Q: The target is a DeoR/GlpR family DNA-binding transcription regulator from Gammaproteobacteria. Its sequence is: TVMAVASFLQGPLTVITTSLDIAHTFSAREDIELILLGGKWDQKQRLFAGGATLSLLSRYRADIAILGACALHSSLGLSAGTEADAEVKRAMLAASQTHWIVADHLKVNRCEPYLVCGLDEIHLLY

The starting design is a 74-residue minibinder: SEEEIEEIKERAKEFAKALQEYREKNPDGSLTLIVDPLFVDDDEDADDEDEKYRIILAKYFLKILLELILEEQQ

Folding the sequences together gives this model.
Amino acid sequence: TVMAVASFLQGPLTVITTSLDIAHTFSAREDIELILLGGKWDQKQRLFAGGATLSLLSRYRADIAILGACALHSSLGLSAGTEADAEVKRAMLAASQTHWIVADHLKVNRCEPYLVCGLDEIHLLY
Amino acid sequence: SEEEIEEIKERAKEFAKALQEYREKNPDGSLTLIVDPLFVDDDEDADDEDEKYRIILAKYFLKILLELILEEQQ
């Protein structure tokens, strides 16, 4: 039908992630191009990090970065509990045009030692 | 809890709508996302069960979001 043709013409979805758990979730869909950026595994954060991961991030451009919030403060913005997490989040923001943040209300009005970005760089907050 | 799951479904629907509107702005209809773990807890006092629960919620949110996006591609 016309709707099916329009949907077919929309083009593909590509997902880039440093998280093994997110990659596993999207790996179930054959219609998604999945790019997992490996590096040094961080068991506490459950993601790949380190200089190799940051270098790989610099090779990609994305339309939207969807980031989880470790700490979100109404005047300080988004922050993270480790330098490695903050570096990765900053690289993801630098590689993308639009920045969407997902935050649990329990994370609001908290501040962690490593700043990621100010509120003016957040384009959609959930 | 069931109430948290329903809230996550509603948030996923809002995300899917926003993503679809963004995709419609692209000339070729393509969409490239960078996705980070959506619920991360660095609090060392956090219970292991709380962390597992938050991870499960994040995976559930992503599954719902993906299903909504792919249904639009049919």
């Amino acid at each position: 039908t016309v709707m099916a043709v329009a949907s077919f013409l929309q083009g593909p979805l590509t997902v880039i992630t440093t998280s093994l758990d997110i990659a596993h979730t999207f790996s179930a869909r054959e219609d998604i191009e999945l790019i997992l950026l490996g590096g040094k595994w961080d068991q506490k954060q459950r993601l790949f990090a380190g200089g190799a991961t940051l270098s790989l991030l610099s090779r990609y451009r994305a339309d939207i970065a969807i980031l989880g919030a470790c700490a979100l403060h109404s005047s300080l913005g988004l922050s993270a509990g480790t330098e490695a997490d903050a570096e990765v989040k900053r690289a993801m923001l630098a590689a993308s045009q639009t920045h969407w943040i997902v935050a649990d209300h329990l994370k609001v009005n908290r501040c962690e030692p490593y700043l990621v970005c100010g509120l003016d760089e957040i384009h959609l907050l959930y | 809890s069931e109430e948290e799951i329903e809230e996550i479904k509603e948030r996923a629907k809002e995300f899917a709508k926003a993503l679809q509107e963004y995709r419609e702005k692209n000339p070729d209809g393509s969409l490239t996302l960078i996705v980070d773990p959506l619920f991360v807890d660095d609090d060392e006092d956090a219970d292991d069960e709380d962390e597992k629960y938050r991870i499960i919620l994040a995976k559930y949110f992503l599954k719902i979001l993906l299903e909504l996006i792919l249904e639009e591609q049919q």

What is the binding site like?

A: It is a largely hydrophobic surface of strands flanked by helices and polar loops. The binder pairs its own strand with two target strands and lays two helices alongside. However plausible they seem, all structures and binding effects here are computed, not measured.

Q: Should I expect Phe15Met to boost binding?

A: Yes, a boost is predicted, and this mutant becomes the incumbent, the best design so far and the base for further mutations. In the first helix, Phe15 rests against target Ile66, Trp100, Val102 and Tyr126; methionine keeps all but Val102. Binder Tyr22 gains a hydrogen bond to target Thr98 and binder Asp42 a salt bridge to target Lys107, while binder Glu14 loses its backbone bond to Tyr126. A flexible hydrophobic chain may fit here more easily than a ring.

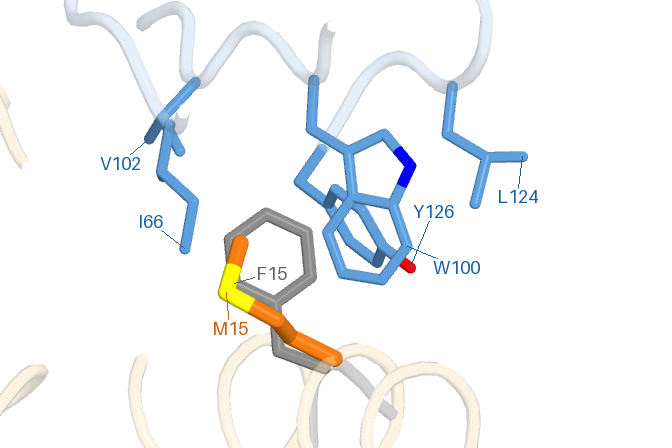
Phe15Met, with the old side chain gray, the new one orange, and target Ile66, Trp100, Val102, Leu124 and Tyr126 blue. Only one of the repeated predictions is pictured each time, with dashes for its possible hydrogen bonds; the discussion ignores those that don't recur across predictions.

Q: Does Glu51Arg retain, exceed or fall short of the incumbent's binding?

A: It exceeds it in the prediction and is kept. Glu51, in the second helix, only grazes target Lys44, and arginine finds no steady partner. A like-charge approach between binder Asp36 and target Asp85 disappears, but the contacts don't clearly explain the gain.

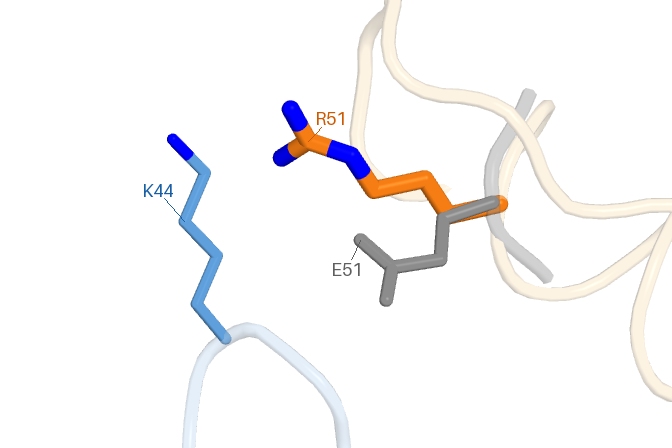
Glu51Arg beside target Lys44.

Q: Tell me whether Ala58Gln affects binding.

A: It seems to: predicted binding improves, so the mutation stays. Alanine makes no lasting contact from the second helix, whereas glutamine reaches target Ile22, and nearby binder Leu62 picks up target Thr25. The longer side chain probably fills a gap, outweighing losses that include binder Asp42's salt bridge.

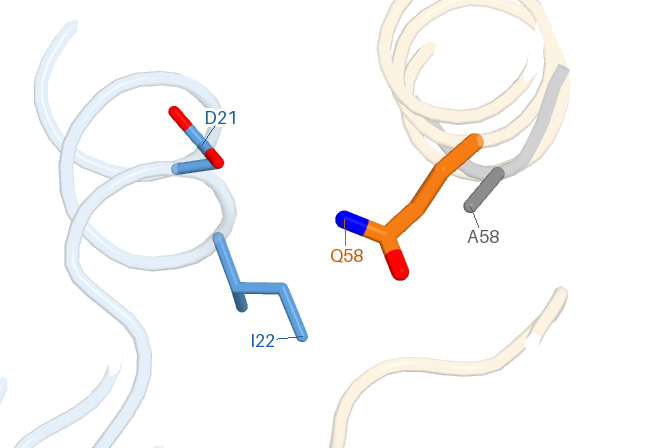
Ala58Gln with target Asp21 and Ile22.

Q: Does the Leu62Met mutant lose or gain affinity relative to the incumbent?

A: It loses predicted affinity and is dropped. From the second helix, leucine touches target Ile22, Thr25 and Phe26, while methionine holds only Phe26. The branched shape apparently covers this target helix better.

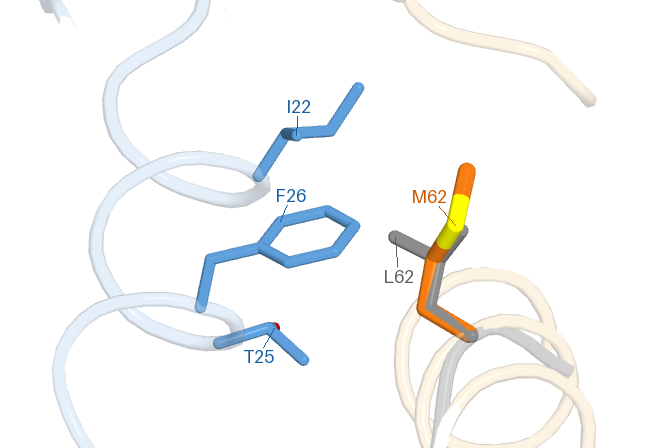
Leu62Met with target Ile22, Thr25 and Phe26.

Q: I need a binder at least as good as the incumbent. Does Ile69Leu clear that bar?

A: Yes, it is predicted to roughly match it, though a tie leaves the incumbent in place. Late in the second helix, isoleucine skims target Leu13 and leucine settles against it. That closer hydrophobic contact brings no evident advantage.

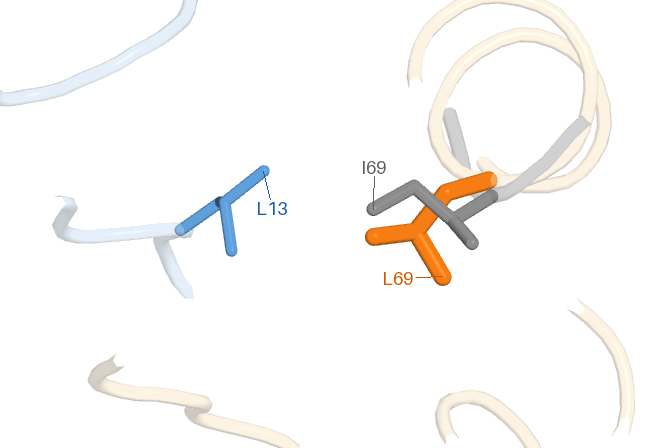
Ile69Leu beside target Leu13.

Q: If the binder carried Leu19Tyr + Pro27Gln + Leu31Phe + Leu66Val, would binding get stronger?

A: No, it is predicted to weaken greatly, and none is kept. In the binder's strand, Phe31 adds contact with target Ile64 but loses leucine's backbone hydrogen bond to target Pro12. Binder Val66, in the second helix, trades target Arg29 for Leu13. Binder Tyr19 stays on target Trp100, and loop position 27 has no stable contact either way. Disturbed strand pairing may contribute, but no single mutation can be blamed.

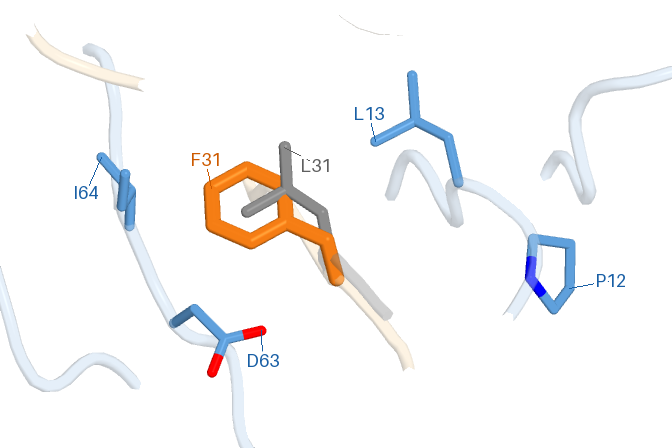
Leu31Phe with target Pro12, Leu13, Asp63 and Ile64.

Q: Should I expect a boost from Glu14Thr?

A: No, expect essentially no change, so the incumbent stands. Both side chains lean on target Tyr126 from the first helix, which suggests that this contact doesn't need glutamate's charge or length.

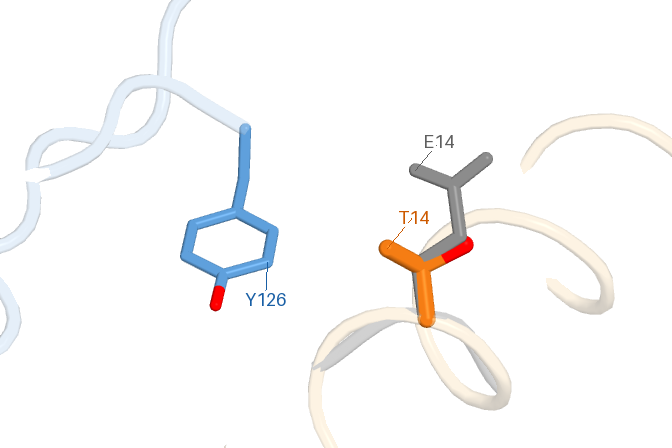
Glu14Thr beside target Tyr126.

Q: Determine whether Asp41Gln retains, exceeds or falls short of the incumbent's binding.

A: It retains it, as modelled, and is not adopted. The loop aspartate has no steady target partner and glutamine merely brushes target Lys107, so little changes at the interface.

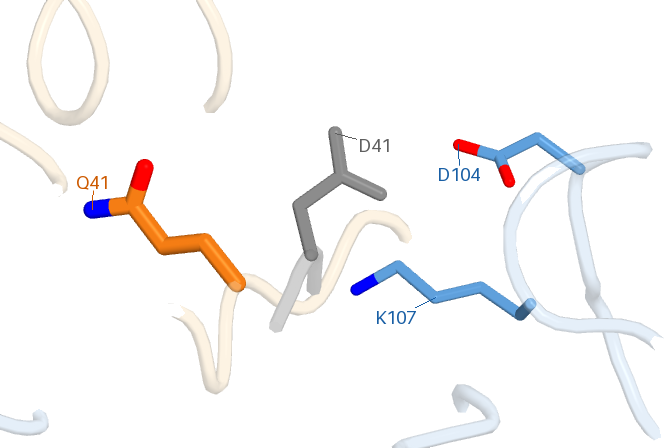
Asp41Gln with target Asp104 and Lys107.

Q: Does Ala18Leu affect how the binder binds?

A: It seems to: computed binding weakens, so alanine stays. Alanine sits against target Trp100 from the first helix, and leucine extends to Leu124 and Tyr126 as well. Binder Asp36 also comes close to the like-charged target Asp85 again. The added packing doesn't explain the decline, but it shows that more contact need not mean a better design.

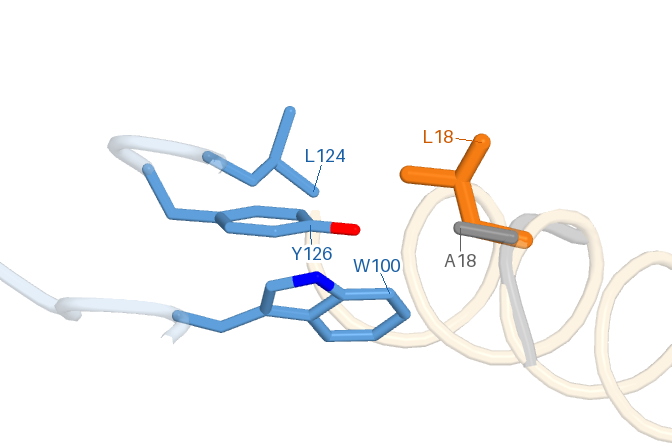
Ala18Leu with target Trp100, Leu124 and Tyr126.

Q: Is affinity lost or gained with Gln58His?

A: A large loss is predicted, and glutamine remains. Both residues touch target Ile22, and binder Lys59 even gains a salt bridge to target Asp21, so the contacts don't account for it. Perhaps a rigid ring fits poorly where a flexible amide can adapt.

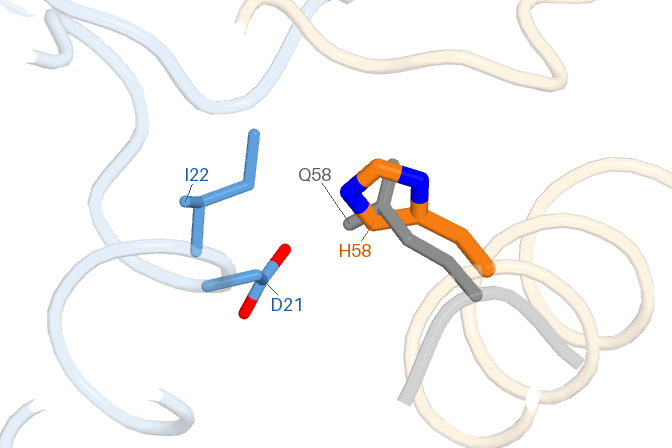
Gln58His with target Asp21 and Ile22.

Q: Is the Leu31Glu mutant at least as good as the incumbent?

A: No, its predicted binding falls short, and it is discarded. Leucine lies against target Leu13 and Asp63, with backbone hydrogen bonds to Pro12 and Thr14. Glutamate keeps only the Thr14 bond. A negative charge probably sits badly between a hydrophobic residue and an aspartate.

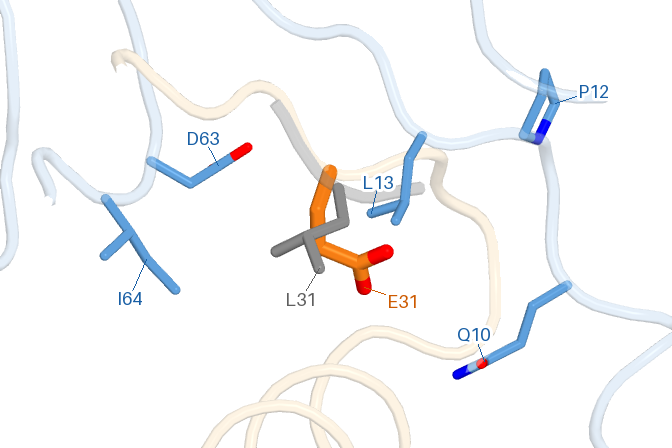
Leu31Glu with target Gln10, Pro12, Leu13, Asp63 and Ile64.

Q: Would binding get stronger with Asp28Leu + Pro37Glu + Val40Phe + Gln58Phe?

A: No, it is expected to be far weaker, so the incumbent holds. In the loop after the binder's strand, Pro37 touches target Ser19 and Leu47 and bonds to the backbone of Gly68. Glutamate exchanges that for a hydrogen bond to Ser19, bringing its charge near target Asp21. Binder Phe40 reaches target Gln45, binder Leu28 hardly meets the target, and binder Phe58 stays on target Ile22. Charge repulsion and another ring at position 58 are plausible causes, though neither is isolated here.

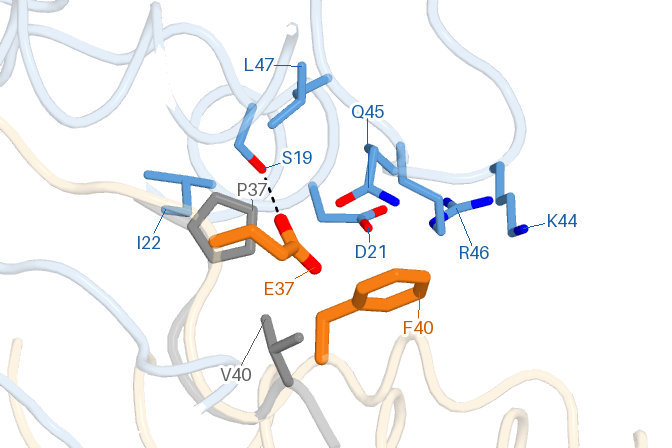
Pro37Glu + Val40Phe with target residues including Ser19, Asp21, Gln45 and Leu47.

Q: Is Leu70Phe likely to boost binding?

A: No, expect about the same, and leucine stays. Just past the second helix, it already contacts target Leu13, Arg29 and Ile32. Phenylalanine adds Asp31, and binder Arg54 forms a salt bridge with target Asp104, without clear benefit. Either hydrophobic side chain seems adequate.

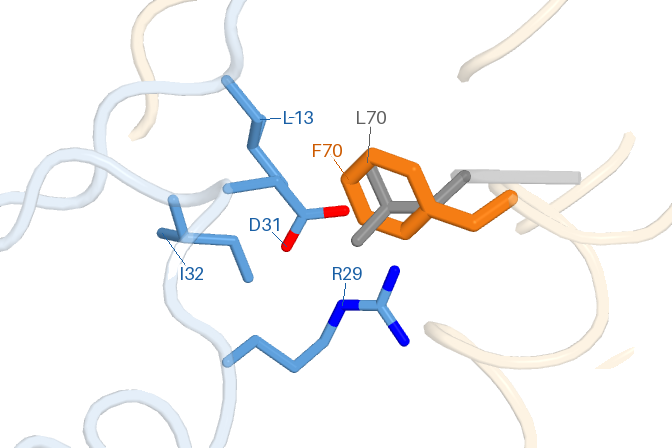
Leu70Phe with target Leu13, Arg29, Asp31 and Ile32.

Q: Does Asp36Gly + Lys59Arg + Leu66Ala + Glu72Pro retain, exceed or fall short of the incumbent's binding?

A: It is predicted to exceed it, and all four carry forward. Binder Gly36, just after the strand, keeps the backbone bond to target Ile66 but gives up aspartate's contacts with Leu67 and Met92 and its salt bridge to Lys89. Binder Arg59 sits more firmly on target Thr25, and binder Pro72 grazes target Gln10. Binder Ala66 keeps target Arg29 but loses Phe26 and Ile32. Glycine might relax the loop or remove an awkwardly placed charge, but the contacts don't explain the gain, and credit belongs to the set.

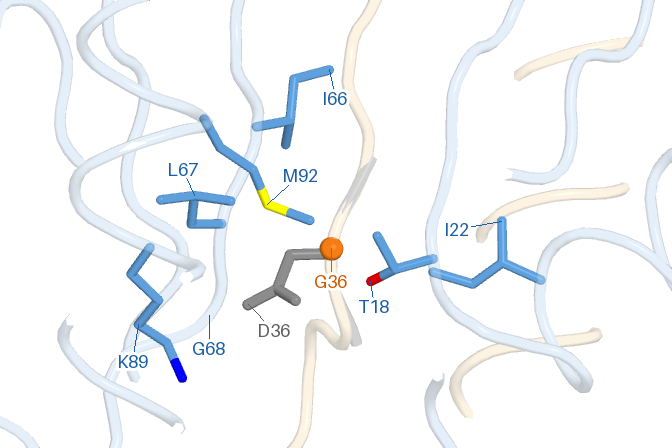
Asp36Gly with target residues including Ile66, Leu67, Lys89 and Met92.

Q: Tell me whether Glu44Pro affects binding.

A: It doesn't appear to in the prediction, so it is left out. Neither residue engages the target from this loop position. A new salt bridge between binder Asp42 and target Arg110 makes no evident difference.

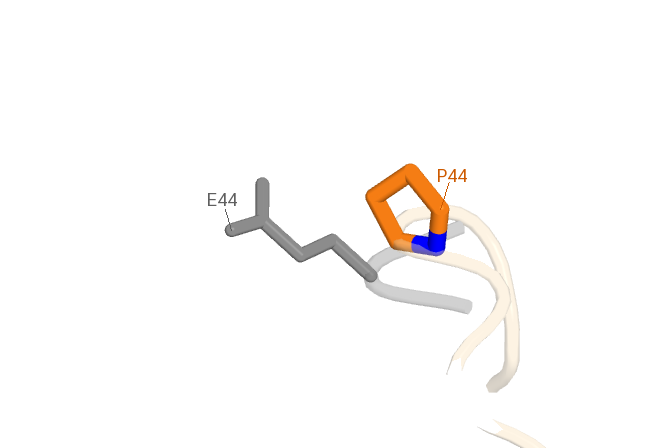
Glu44Pro, with no target residue close enough to be drawn.

Q: Does Ala18Asp + Arg23Lys + Val35Ile + Pro37Asn lose or gain affinity?

A: It gains predicted affinity and becomes the incumbent. In the strand, Ile35 keeps valine's backbone bonds and its contacts with target Val15 and Ile22, adding Phe26 and Ile66. Binder Asn37 leaves target Leu47 but hydrogen-bonds to Ser19 and the backbone of Gln45; unlike glutamate earlier, it is neutral and preserves the Gly68 bond.

Binder Asp18 reaches the same residues as the rejected leucine, but also hydrogen-bonds to target Tyr126. Binder Lys23 replaces arginine's packing against target Gln10 with a bond to its backbone and contact with Leu9. Fuller packing and new hydrogen bonds may both help, though their shares can't be separated.

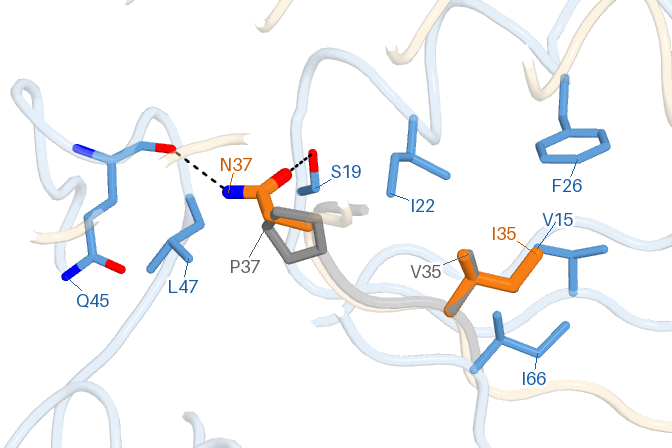
Val35Ile + Pro37Asn with target Val15, Ser19, Ile22, Phe26, Gln45, Leu47 and Ile66.

Q: I need to at least match the incumbent. Does Tyr22Glu manage that?

A: Yes, its modelled binding is about equal, but it is not adopted. From the first helix, tyrosine touches target Asp63 and Ile64, while glutamate touches Ile64 and Trp100. Binder Gln20 and Lys23 lose their hydrogen bonds to the target as binder Glu71 gains a salt bridge to target Arg29, so the changes may cancel.

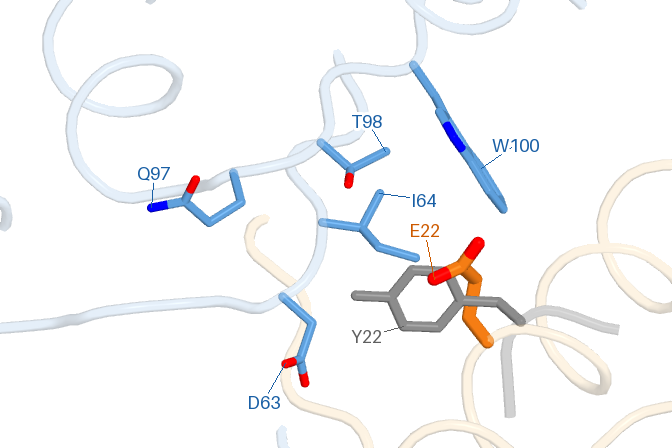
Tyr22Glu with target Asp63, Ile64, Gln97, Thr98 and Trp100.

Q: Which design is best overall?

A: The one carrying Phe15Met + Ala18Asp + Arg23Lys + Val35Ile + Asp36Gly + Pro37Asn + Glu51Arg + Ala58Gln + Lys59Arg + Leu66Ala + Glu72Pro. It is predicted to bind far better than the start, with a confidently modelled interface. Its sequence is: SEEEIEEIKERAKEMAKDLQEYKEKNPDGSLTLIIGNLFVDDDEDADDEDRKYRIILQRYFLKILAELILEPQQ

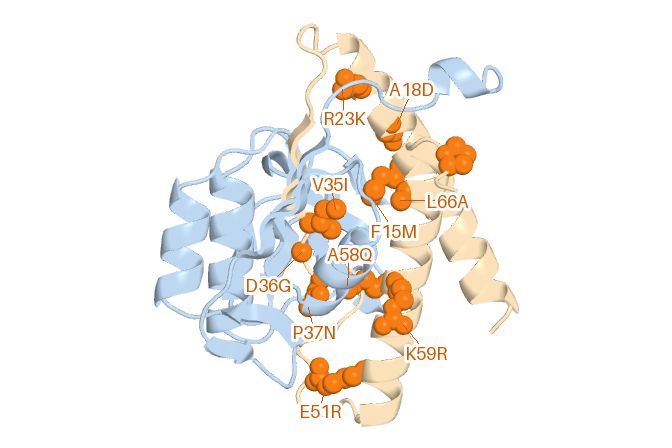
The final complex, with the target pale blue, the binder pale orange and side chains that differ from the start as orange spheres.

Q: What does this target want from a binder?

A: The predictions favor a strand at binder positions 31 to 35 that pairs with target Thr14 to Ile16 on one side and Asp63 to Ile66 on the other, with binder Leu31, Leu33, Ile34 and Ile35 supplying hydrophobic packing. In the binder's helices, they favor flexible Met15 against target Trp100 and Tyr126, Gln58 against target Ile22, and branched Leu62 against target Ile22 and Phe26. Binder Arg51 is preferred to glutamate for unclear reasons. Small Gly36 and hydrogen-bonding Asp18 and Asn37 in the binder are, like Ile35, supported only as parts of groups.

Binder positions 14, 22, 41, 44, 69 and 70 tolerate the substitutions tried. The predictions argue against glutamate at 31, rings at 58, methionine at 62 and leucine at 18, and suggest caution with anything that costs a backbone hydrogen bond along the strand or the loop just after it.